# An antibody Fv against a Vibrio phage tail fiber protein

## The covered surface

The binder covers a largely helical surface of a phage tail fiber protein from Vibrio, where nonpolar side chains lie among charged ones. The target sequence may represent a single domain. All structures and binding outcomes described here are computed, and none is measured.

Target sequence: MGEEKEHQKVTAYLKSNGTESKEFGDKTLVTDNYTLESPSTQWDEWNGTAWVTNQSNKHIAEYNQADSARRAAYREVSDPLYMEALRQESRGLTDEAAEYRAQADAAVELIKLNLPWPEPLTN

Starting Fv: VH: EVQLVQSGAEVKKPGESLKISCKASGYDADQYWLGWVRQMPGKGLEWMGIIFPQFSFTRYSPSFQGQVTISADKSISTAYLQWSSLKASDTAMYYCARRDSETSAFDYWGQGTLVTVSS VL: DIQMTQSPSSLSASVGDRVTITCQASQDIDYYLNWYQQKPGKAPKLLIYDTSSLHTGVPSRFSGSGSGTDFTLTISSLQPEDIATYYCQQQYGGFRYTFGQGTKVEIK

In silico complex, binder last:
């Protein structure tokens, strides 16, 4: 019975940038600038022994995403309703204007509920 | 490209419920208002209501408030028009149409769903 | 509500004729008026938005004009493929859209 090695290809992740990966013919071929451990998030940084999430960078990115998403939603949903309320007010239709304002306010609350700010970082 | 594909024709009796659909593709469907328009046989176009799918935020025409329900499932890019109890006067063609954010016009329309309600 | 009244309800014209359809709003809607074409058995298509801006792919024989309460759709030289019903639609009221009753255009 001849000794035939089955080469098991492995994927390894670049320690300096965990979003980059490379396939190696087997684990003995993995160079020191790569690790077999995969990062769990795009904000993971290699600390010499493990992937650790950069919580500050993650928080900033999530905040900016929520802010951008809220601004887009206000422009498409609540702002047109407020503009209609202003038009109805200028026509003397105060009951109709109040209805549009109430709907715009409800839209703003839905936007905030669905697009919350990320939780503050703890000590 | 932008497409709105509606569910097939329906033949129903008065008092039955019905839910018809409009599936969007070729664009980010939950970021655009989507409207429903009725066309009774031989008649013109009537706006029924509109939904912003991301938040399920709806606006109804006063004529249709309480008569129909507009909803969306943003996970499958699909909007719905729904009756709890159909009437013979609900016999019509129903269109969905996308509102363009830049022009505010309805720039893409579904092919229509014919609903026939008869005893 | 803003009422939209079209004239005429129908018309018959020859190929090559200039066709004019009017739309009147019950109140000043500035320039917030669109035109749609609906060919027999088909869904509506956007032709013109904001009174006079042609939608992509619309032939240059179509034009729109007007402001305030009175608007016009013009087909400079009617073609056989222009057989359709034409609808005006206001969007001045934000989320309370109103269509005109339609104008059916036929070829003699």
């Amino acid at each position: 019975m001849g000794e035939e090695k089955e080469h098991q290809k492995v994927t390894a992740y670049l320690k300096s940038n965990g979003t980059e990966s490379k396939e190696f013919g087997d684990k003995t071929l993995v160079t020191d600038n790569y690790t077999l451990e995969s990062p769990s998030t795009q904000w993971d940084e290699w600390n010499g022994t493990a992937w650790v999430t950069n919580q500050s960078n993650k928080h900033i990115a999530e905040y900016n995403q929520a802010d951008s998403a809220r601004r887009a939603a206000y422009r498409e949903v609540s702002d047109p309703l407020y503009m209609e309320a202003l038009r109805q007010e200028s026509r003397g239709l105060t009951d109709e204007a109040a209805e549009y304002r109430a709907q715009a306010d409800a839209a703003v609350e839905l936007i905030k509920l669905n697009l919350p700010w990320p939780e503050p970082l703890t000590n | 490209e932008v497409q709105l594909v509606q569910s097939g024709a329906e033949v129903k009796k008065p008092g039955e419920s019905l839910k018809i659909s409009c599936k969007a593709s070729g664009y980010d469907a939950d970021q655009y208002w989507l409207g429903w328009v009725r066309q009774m046989p031989g008649k013109g176009l009537e706006w029924m209501g509109i939904i912003f799918p991301q938040f399920s935020f709806t606006r109804y025409s006063p004529s249709f408030q309480g008569q129909v329900t507009i909803s969306a499932d943003k996970s499958i890019s699909t909007a719905y028009l729904q009756w709890s109890s159909l009437k013979a006067s609900d016999t019509a063609m129903y269109y969905c149409a996308r509102r363009d954010s830049e022009t505010s016009a309805f720039d893409y329309w579904g092919q229509g769903t014919l609903v026939t309600v008869s005893s | 509500d803003i009422q939209m009244t079209q004239s005429p309800s129908s018309l018959s014209a020859s190929v090559g004729d200039r066709v004019t359809i009017t739309c009147q709003a019950s109140q000043d809607i500035d320039y917030y008026l669109n035109w749609y074409q609906q060919k027999p058995g088909k869904a509506p298509k956007l032709l013109i938005y904001d009174t006079s801006s042609l939608h992509t792919g619309v032939p240059s024989r179509f034009s729109g004009s007007g402001s305030g309460t009175d608007f016009t759709l013009t087909i400079s030289s009617l073609q056989p493929e222009d057989i359709a019903t034409y609808y005006c639609q206001q969007q001045y009221g934000g989320f309370r859209y109103t269509f005109g009753q339609g104008t059916k255009v036929e070829i003699k």

Residues of the binder's heavy and light chains are marked HC and LC and numbered sequentially along each chain. Unmarked residues belong to the target.

Initially, HC Trp33 and HC Phe52 meet Glu76 and Val77, while HC Phe55, HC Phe57 and HC Arg59 extend the footprint across the stretch from Tyr100 to Leu115. LC Phe95 covers Pro80 and Leu81, and LC Tyr92 lies against Arg87 and Arg91. Each mutation is made on the best design so far and judged against it.

## CDR-L3 and the contacts around Val77

LC G94S: no change in predicted binding. The glycine grazes Glu84 and Arg87, whereas the serine rests on Pro80. HC Phe55 gains Leu110, but LC Tyr92 loses Arg91 and HC Phe57 loses Gln103. These shifts may offset one another, and the glycine stays.

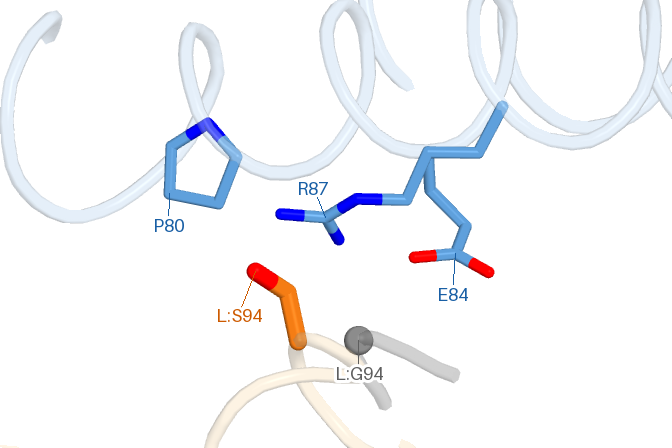
LC G94S near Pro80, Glu84 and Arg87, with the old side chain in gray, the new one in orange and target residues in blue. These views use one predicted model apiece and draw its polar contacts as dashes; the description keeps to bonds found in a majority of the models.

Seemingly, the HC F55Y variant's predicted affinity is far lower than that of the starting design. The phenylalanine packs against Ala73, Ile111, Asn114 and Leu115, but the tyrosine variant cannot be placed reliably on the target. This mostly nonpolar patch may leave no room for an added hydroxyl, so the mutation is discarded.

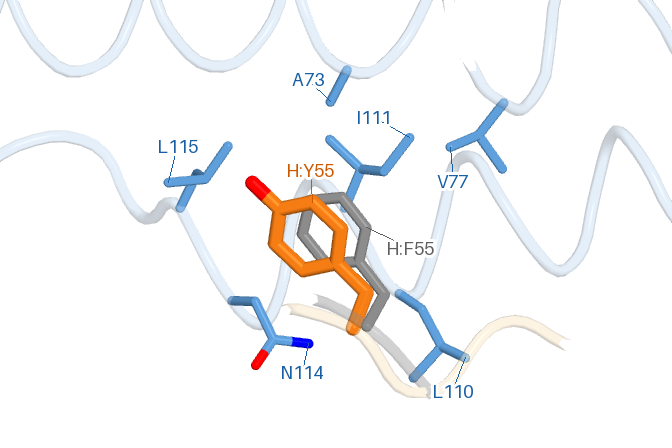
HC F55Y with Ala73, Ile111, Asn114 and Leu115.

In the model, HC F52L renders the binder far less sticky toward the target. The original ring lies on Glu76 and Val77, and no dependable binding arrangement emerges with leucine. Hydrophobicity alone appears insufficient, perhaps because a flat ring fits this spot. The phenylalanine is retained.

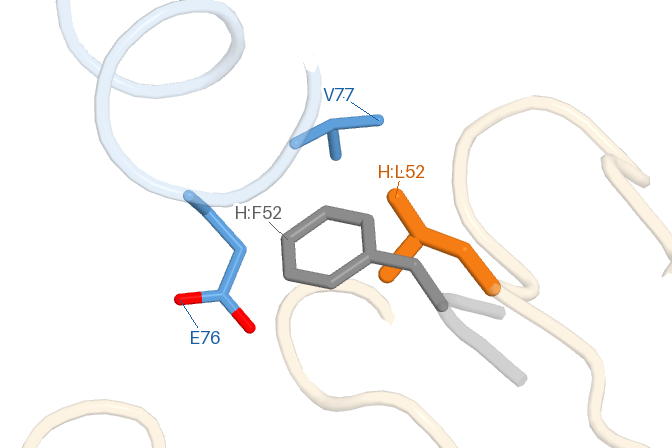
HC F52L with Glu76 and Val77.

## CDR-H3 beside Glu76

HC S101H: essentially the same predicted binding. Histidine packs against Glu76, which the serine only brushes. LC Arg96 gains a hydrogen bond to Tyr100, while LC Tyr92 lets go of Arg91. With no net benefit, the serine remains.

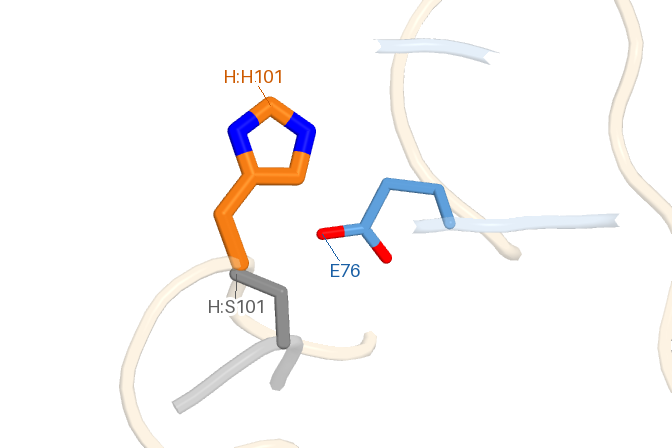
HC S101H beside Glu76.

The computed affinity of the HC S101Y variant falls far below that of the starting design. The serine's light touch on Glu76 gives way to a complex too uncertain to interpret. Since histidine is tolerated, tyrosine may exceed the available space, and it is rejected.

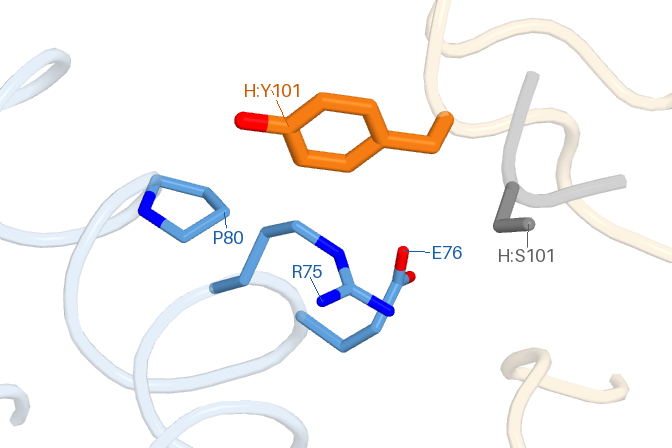
HC S101Y with Arg75, Glu76 and Pro80.

## The light-chain edge at Arg87

LC Y92F makes the binder stickier in the model, and this becomes the best design so far. The tyrosine packs on and hydrogen bonds with both Arg87 and Arg91, reaching the former through a backbone bond. Phenylalanine only skims these residues and Glu84. Elsewhere, HC Phe55 gains Leu110 and LC Arg96 bonds to Tyr100. Both gains also appear in neutral variants, so the contacts do not readily explain the improvement.

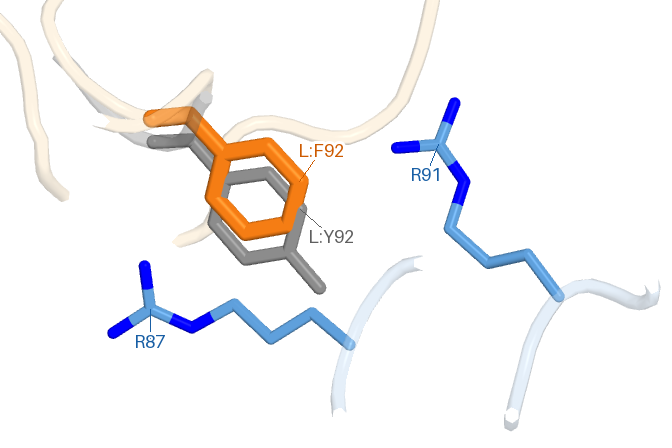
LC Y92F beside Arg87 and Arg91.

## CDR-H2 and the nonpolar patch

HC F55I: a better binder by prediction, carried forward together with LC Y92F. Isoleucine keeps the ring's contacts with Leu110, Ile111, Asn114 and Leu115, and exchanges Ala73 for Val77. HC Phe52 takes over Ala73 and HC Gln54 reaches Leu115, although HC Arg59 loses Leu81 and Tyr100, and the LC Arg96 bond to Tyr100 disappears. A compact, branched side chain plausibly lets the loop settle more snugly against the target's aliphatic residues.

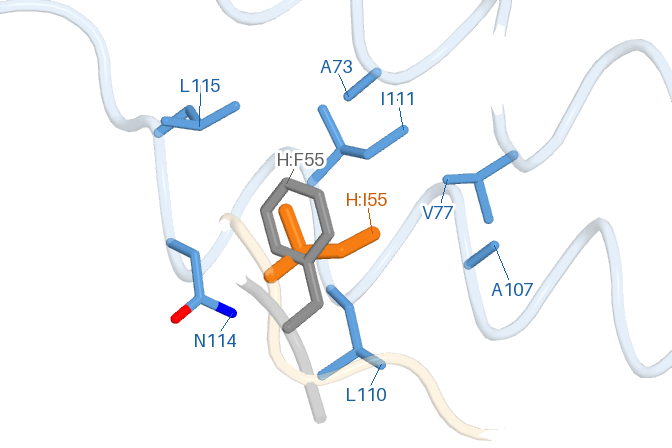
HC F55I among Val77, Leu110, Ile111, Asn114 and Leu115.

The HC T58D variant's expected affinity matches that of the best design so far. Neither threonine nor aspartate makes a consistent target contact, which probably explains why the added charge matters little. The threonine stays.

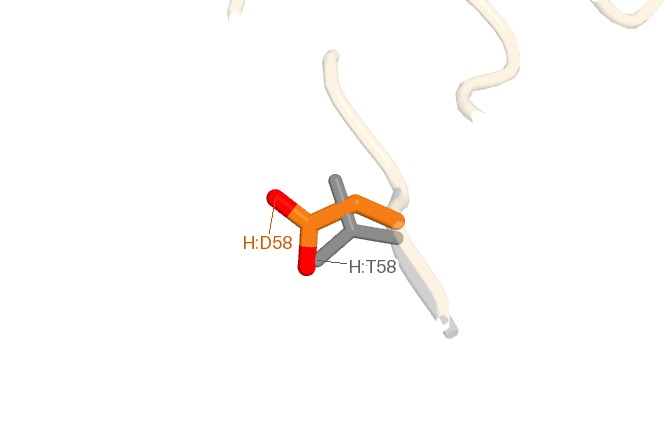
HC T58D, with no target residue near enough to be drawn.

HC F57D leaves the binder less sticky in the prediction. The phenylalanine spans Val77, Leu81, Ala107 and Leu110, of which aspartate retains only Val77. New packing of HC Gln31 on Ala72 and HC Trp33 on Glu76 does not compensate. A short, charged side chain seems a poor cover for this nonpolar surface, and it is dropped.

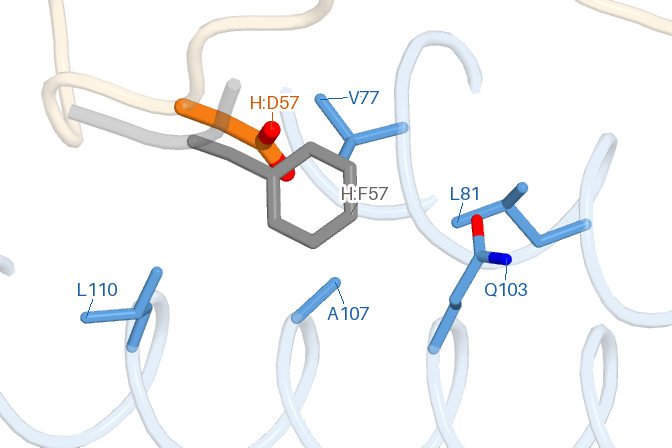
HC F57D facing Val77, Leu81, Ala107 and Leu110.

HC F57H: a far worse binder in the model, and also discarded. Histidine likewise holds Val77 but loses Leu81, Ala107 and Leu110. A smaller, polar ring apparently cannot replace phenylalanine, although the contacts do not explain why it fares worse than aspartate.

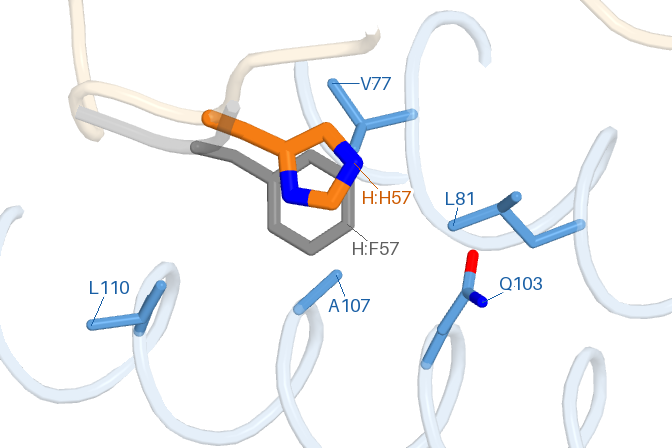
HC F57H facing Val77, Leu81, Ala107 and Leu110.

## Leu81 and the Glu76 rim

Predicted affinity for the LC F95Y variant is about level with that of the best design so far. Tyrosine keeps Pro80 and gives up Leu81, while forming a hydrogen bond to the Glu76 backbone. HC Arg59 and the LC Gly93 backbone engage Tyr100, and HC Phe52 loses Ala73. The new polar contacts seem only to balance the lost packing, so the phenylalanine remains.

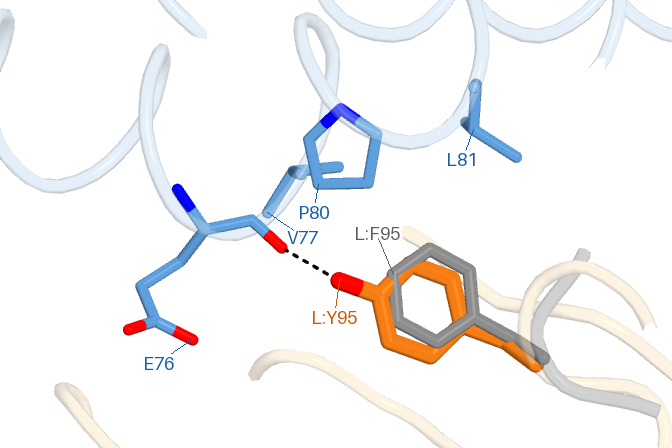
LC F95Y with Glu76, Pro80 and Leu81.

HC F57S renders the modelled binder less sticky toward the target. Serine scarcely reaches Val77 and abandons Leu81, Ala107 and Leu110, while HC Gln31 and HC Trp33 gain the same contacts as in the aspartate variant. Because serine is neutral, lost nonpolar coverage is a likelier common cause of the losses at this position than charge. The mutation is not kept.

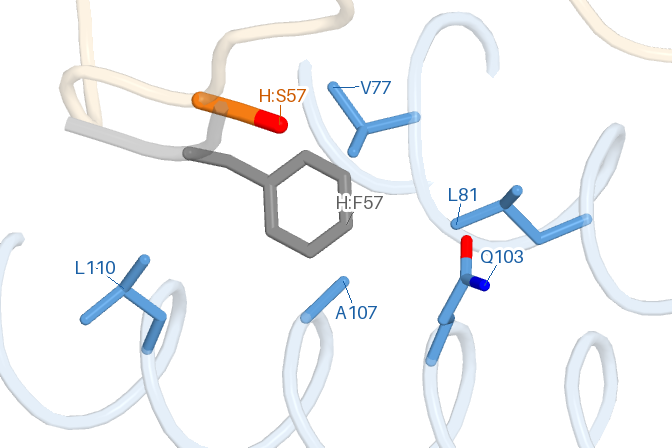
HC F57S facing Val77, Leu81, Ala107 and Leu110.

HC S101A: no appreciable change in computed binding. Alanine, like serine, makes only glancing contact with Glu76, suggesting that the hydroxyl contributes little. The design continues with serine.

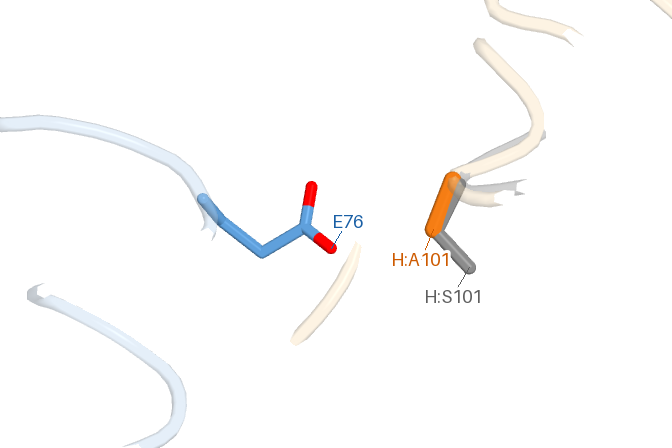
HC S101A beside Glu76.

## CDR-H2 across both helical stretches

The HC F52Y variant's predicted affinity is higher than that of the best design so far, and the mutation joins LC Y92F + HC F55I. Both rings pack on Ala73, Glu76 and Val77, so the contacts leave the gain unexplained. Tyrosine preserves the flat ring that leucine lacks, and its hydroxyl may suit the polar surroundings of Glu76.

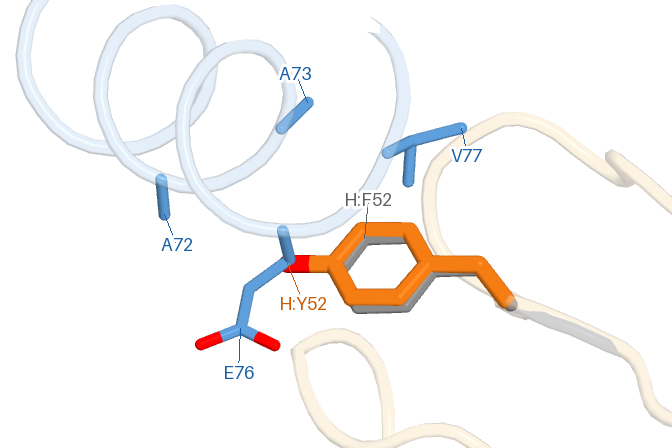
HC F52Y with Ala73, Glu76 and Val77.

HC R59L makes the binder neither more nor less sticky in the model. The arginine, by now in a salt bridge with Glu99, gives way to a leucine that packs on Gln103, and the LC Gly93 backbone bonds to Tyr100. The salt bridge therefore appears replaceable, but without a gain the arginine stays.

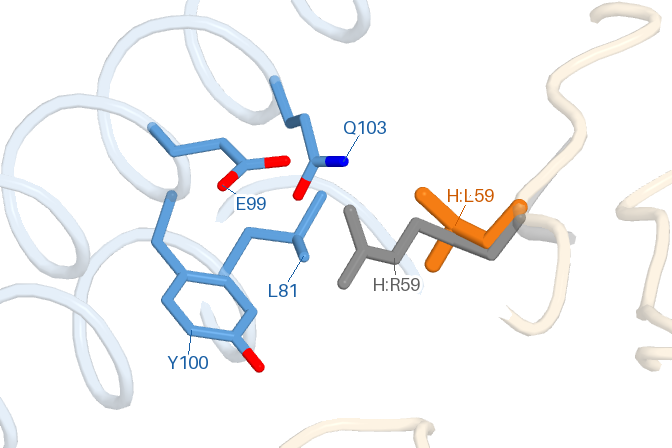
HC R59L with Glu99, Tyr100 and Gln103.

HC I55Q: a worse binder by prediction. Glutamine keeps Ile111 and hydrogen bonds to Asn114, but loses Val77 and Leu110, while HC Phe57 slips off Ala107 and Leu110. Further hydrogen bonds form from HC Trp33 to Glu76, HC Arg59 to Gln103 and the LC Gly94 backbone to Glu84. These apparently cannot repay the lost nonpolar packing, and isoleucine is retained.

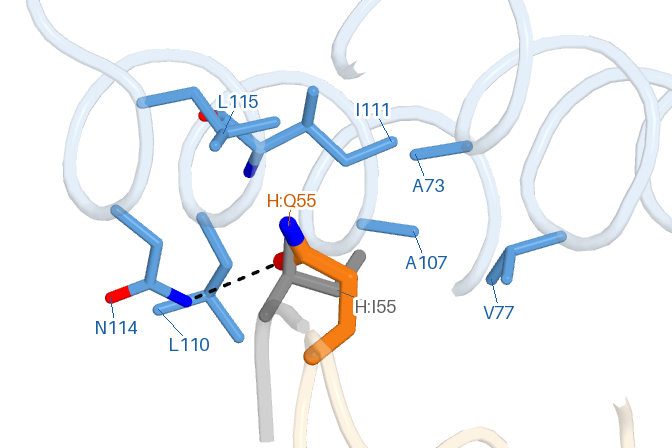
HC I55Q among Val77, Leu110, Ile111 and Asn114.

The HC T58N variant's modelled affinity is much the same as that of the best design so far. Threonine and asparagine each make only marginal contact with Gln103, consistent with a peripheral position. The mutation is not adopted.

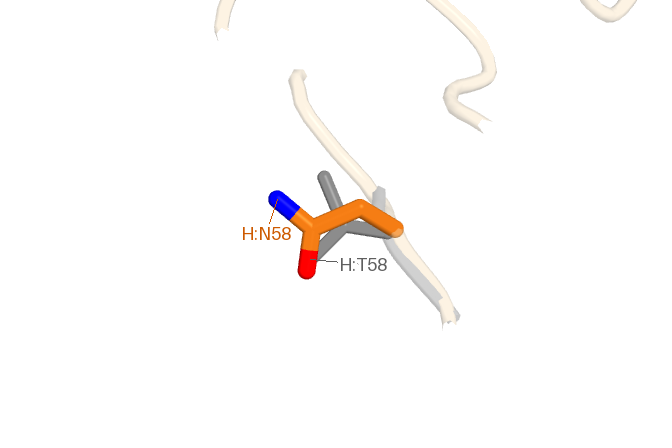
HC T58N, shown with no target residue in drawing range.

## The resulting interface

The best design overall carries HC F52Y + HC F55I + LC Y92F. It is predicted to bind far better than the starting Fv, with moderate confidence in the modelled interface.

Final Fv: VH: EVQLVQSGAEVKKPGESLKISCKASGYDADQYWLGWVRQMPGKGLEWMGIIYPQISFTRYSPSFQGQVTISADKSISTAYLQWSSLKASDTAMYYCARRDSETSAFDYWGQGTLVTVSS VL: DIQMTQSPSSLSASVGDRVTITCQASQDIDYYLNWYQQKPGKAPKLLIYDTSSLHTGVPSRFSGSGSGTDFTLTISSLQPEDIATYYCQQQFGGFRYTFGQGTKVEIK

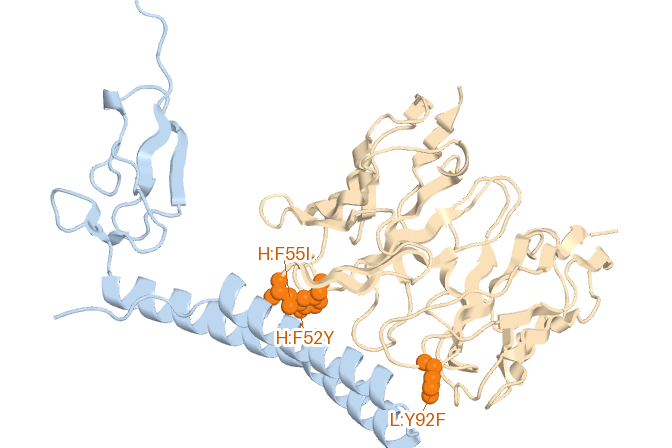
The final complex, with the target in pale blue, the binder in pale orange and the mutated side chains as orange spheres.

The predictions favor close, nonpolar coverage of Val77, Leu81, Ala107, Leu110 and Ile111, supplied chiefly by CDR-H2. They call for an aromatic ring at HC 52, with tyrosine preferred, a branched aliphatic isoleucine at HC 55, and phenylalanine at HC 57. In the light chain, phenylalanine is favored over tyrosine at LC 92 beside Arg87, while either ring serves at LC 95 over Pro80. HC Trp33 and HC Arg99 engage Glu76 through a backbone hydrogen bond and a salt bridge, respectively, though neither is tested by mutation.

HC 58, HC 59 and LC 94 tolerate the substitutions tried, and HC 101 accepts serine, alanine or histidine. The models argue against leucine at HC 52, tyrosine or glutamine at HC 55, smaller polar or charged residues at HC 57, and tyrosine at HC 101. On this surface, they do not reward hydrogen bonds gained at the expense of nonpolar packing.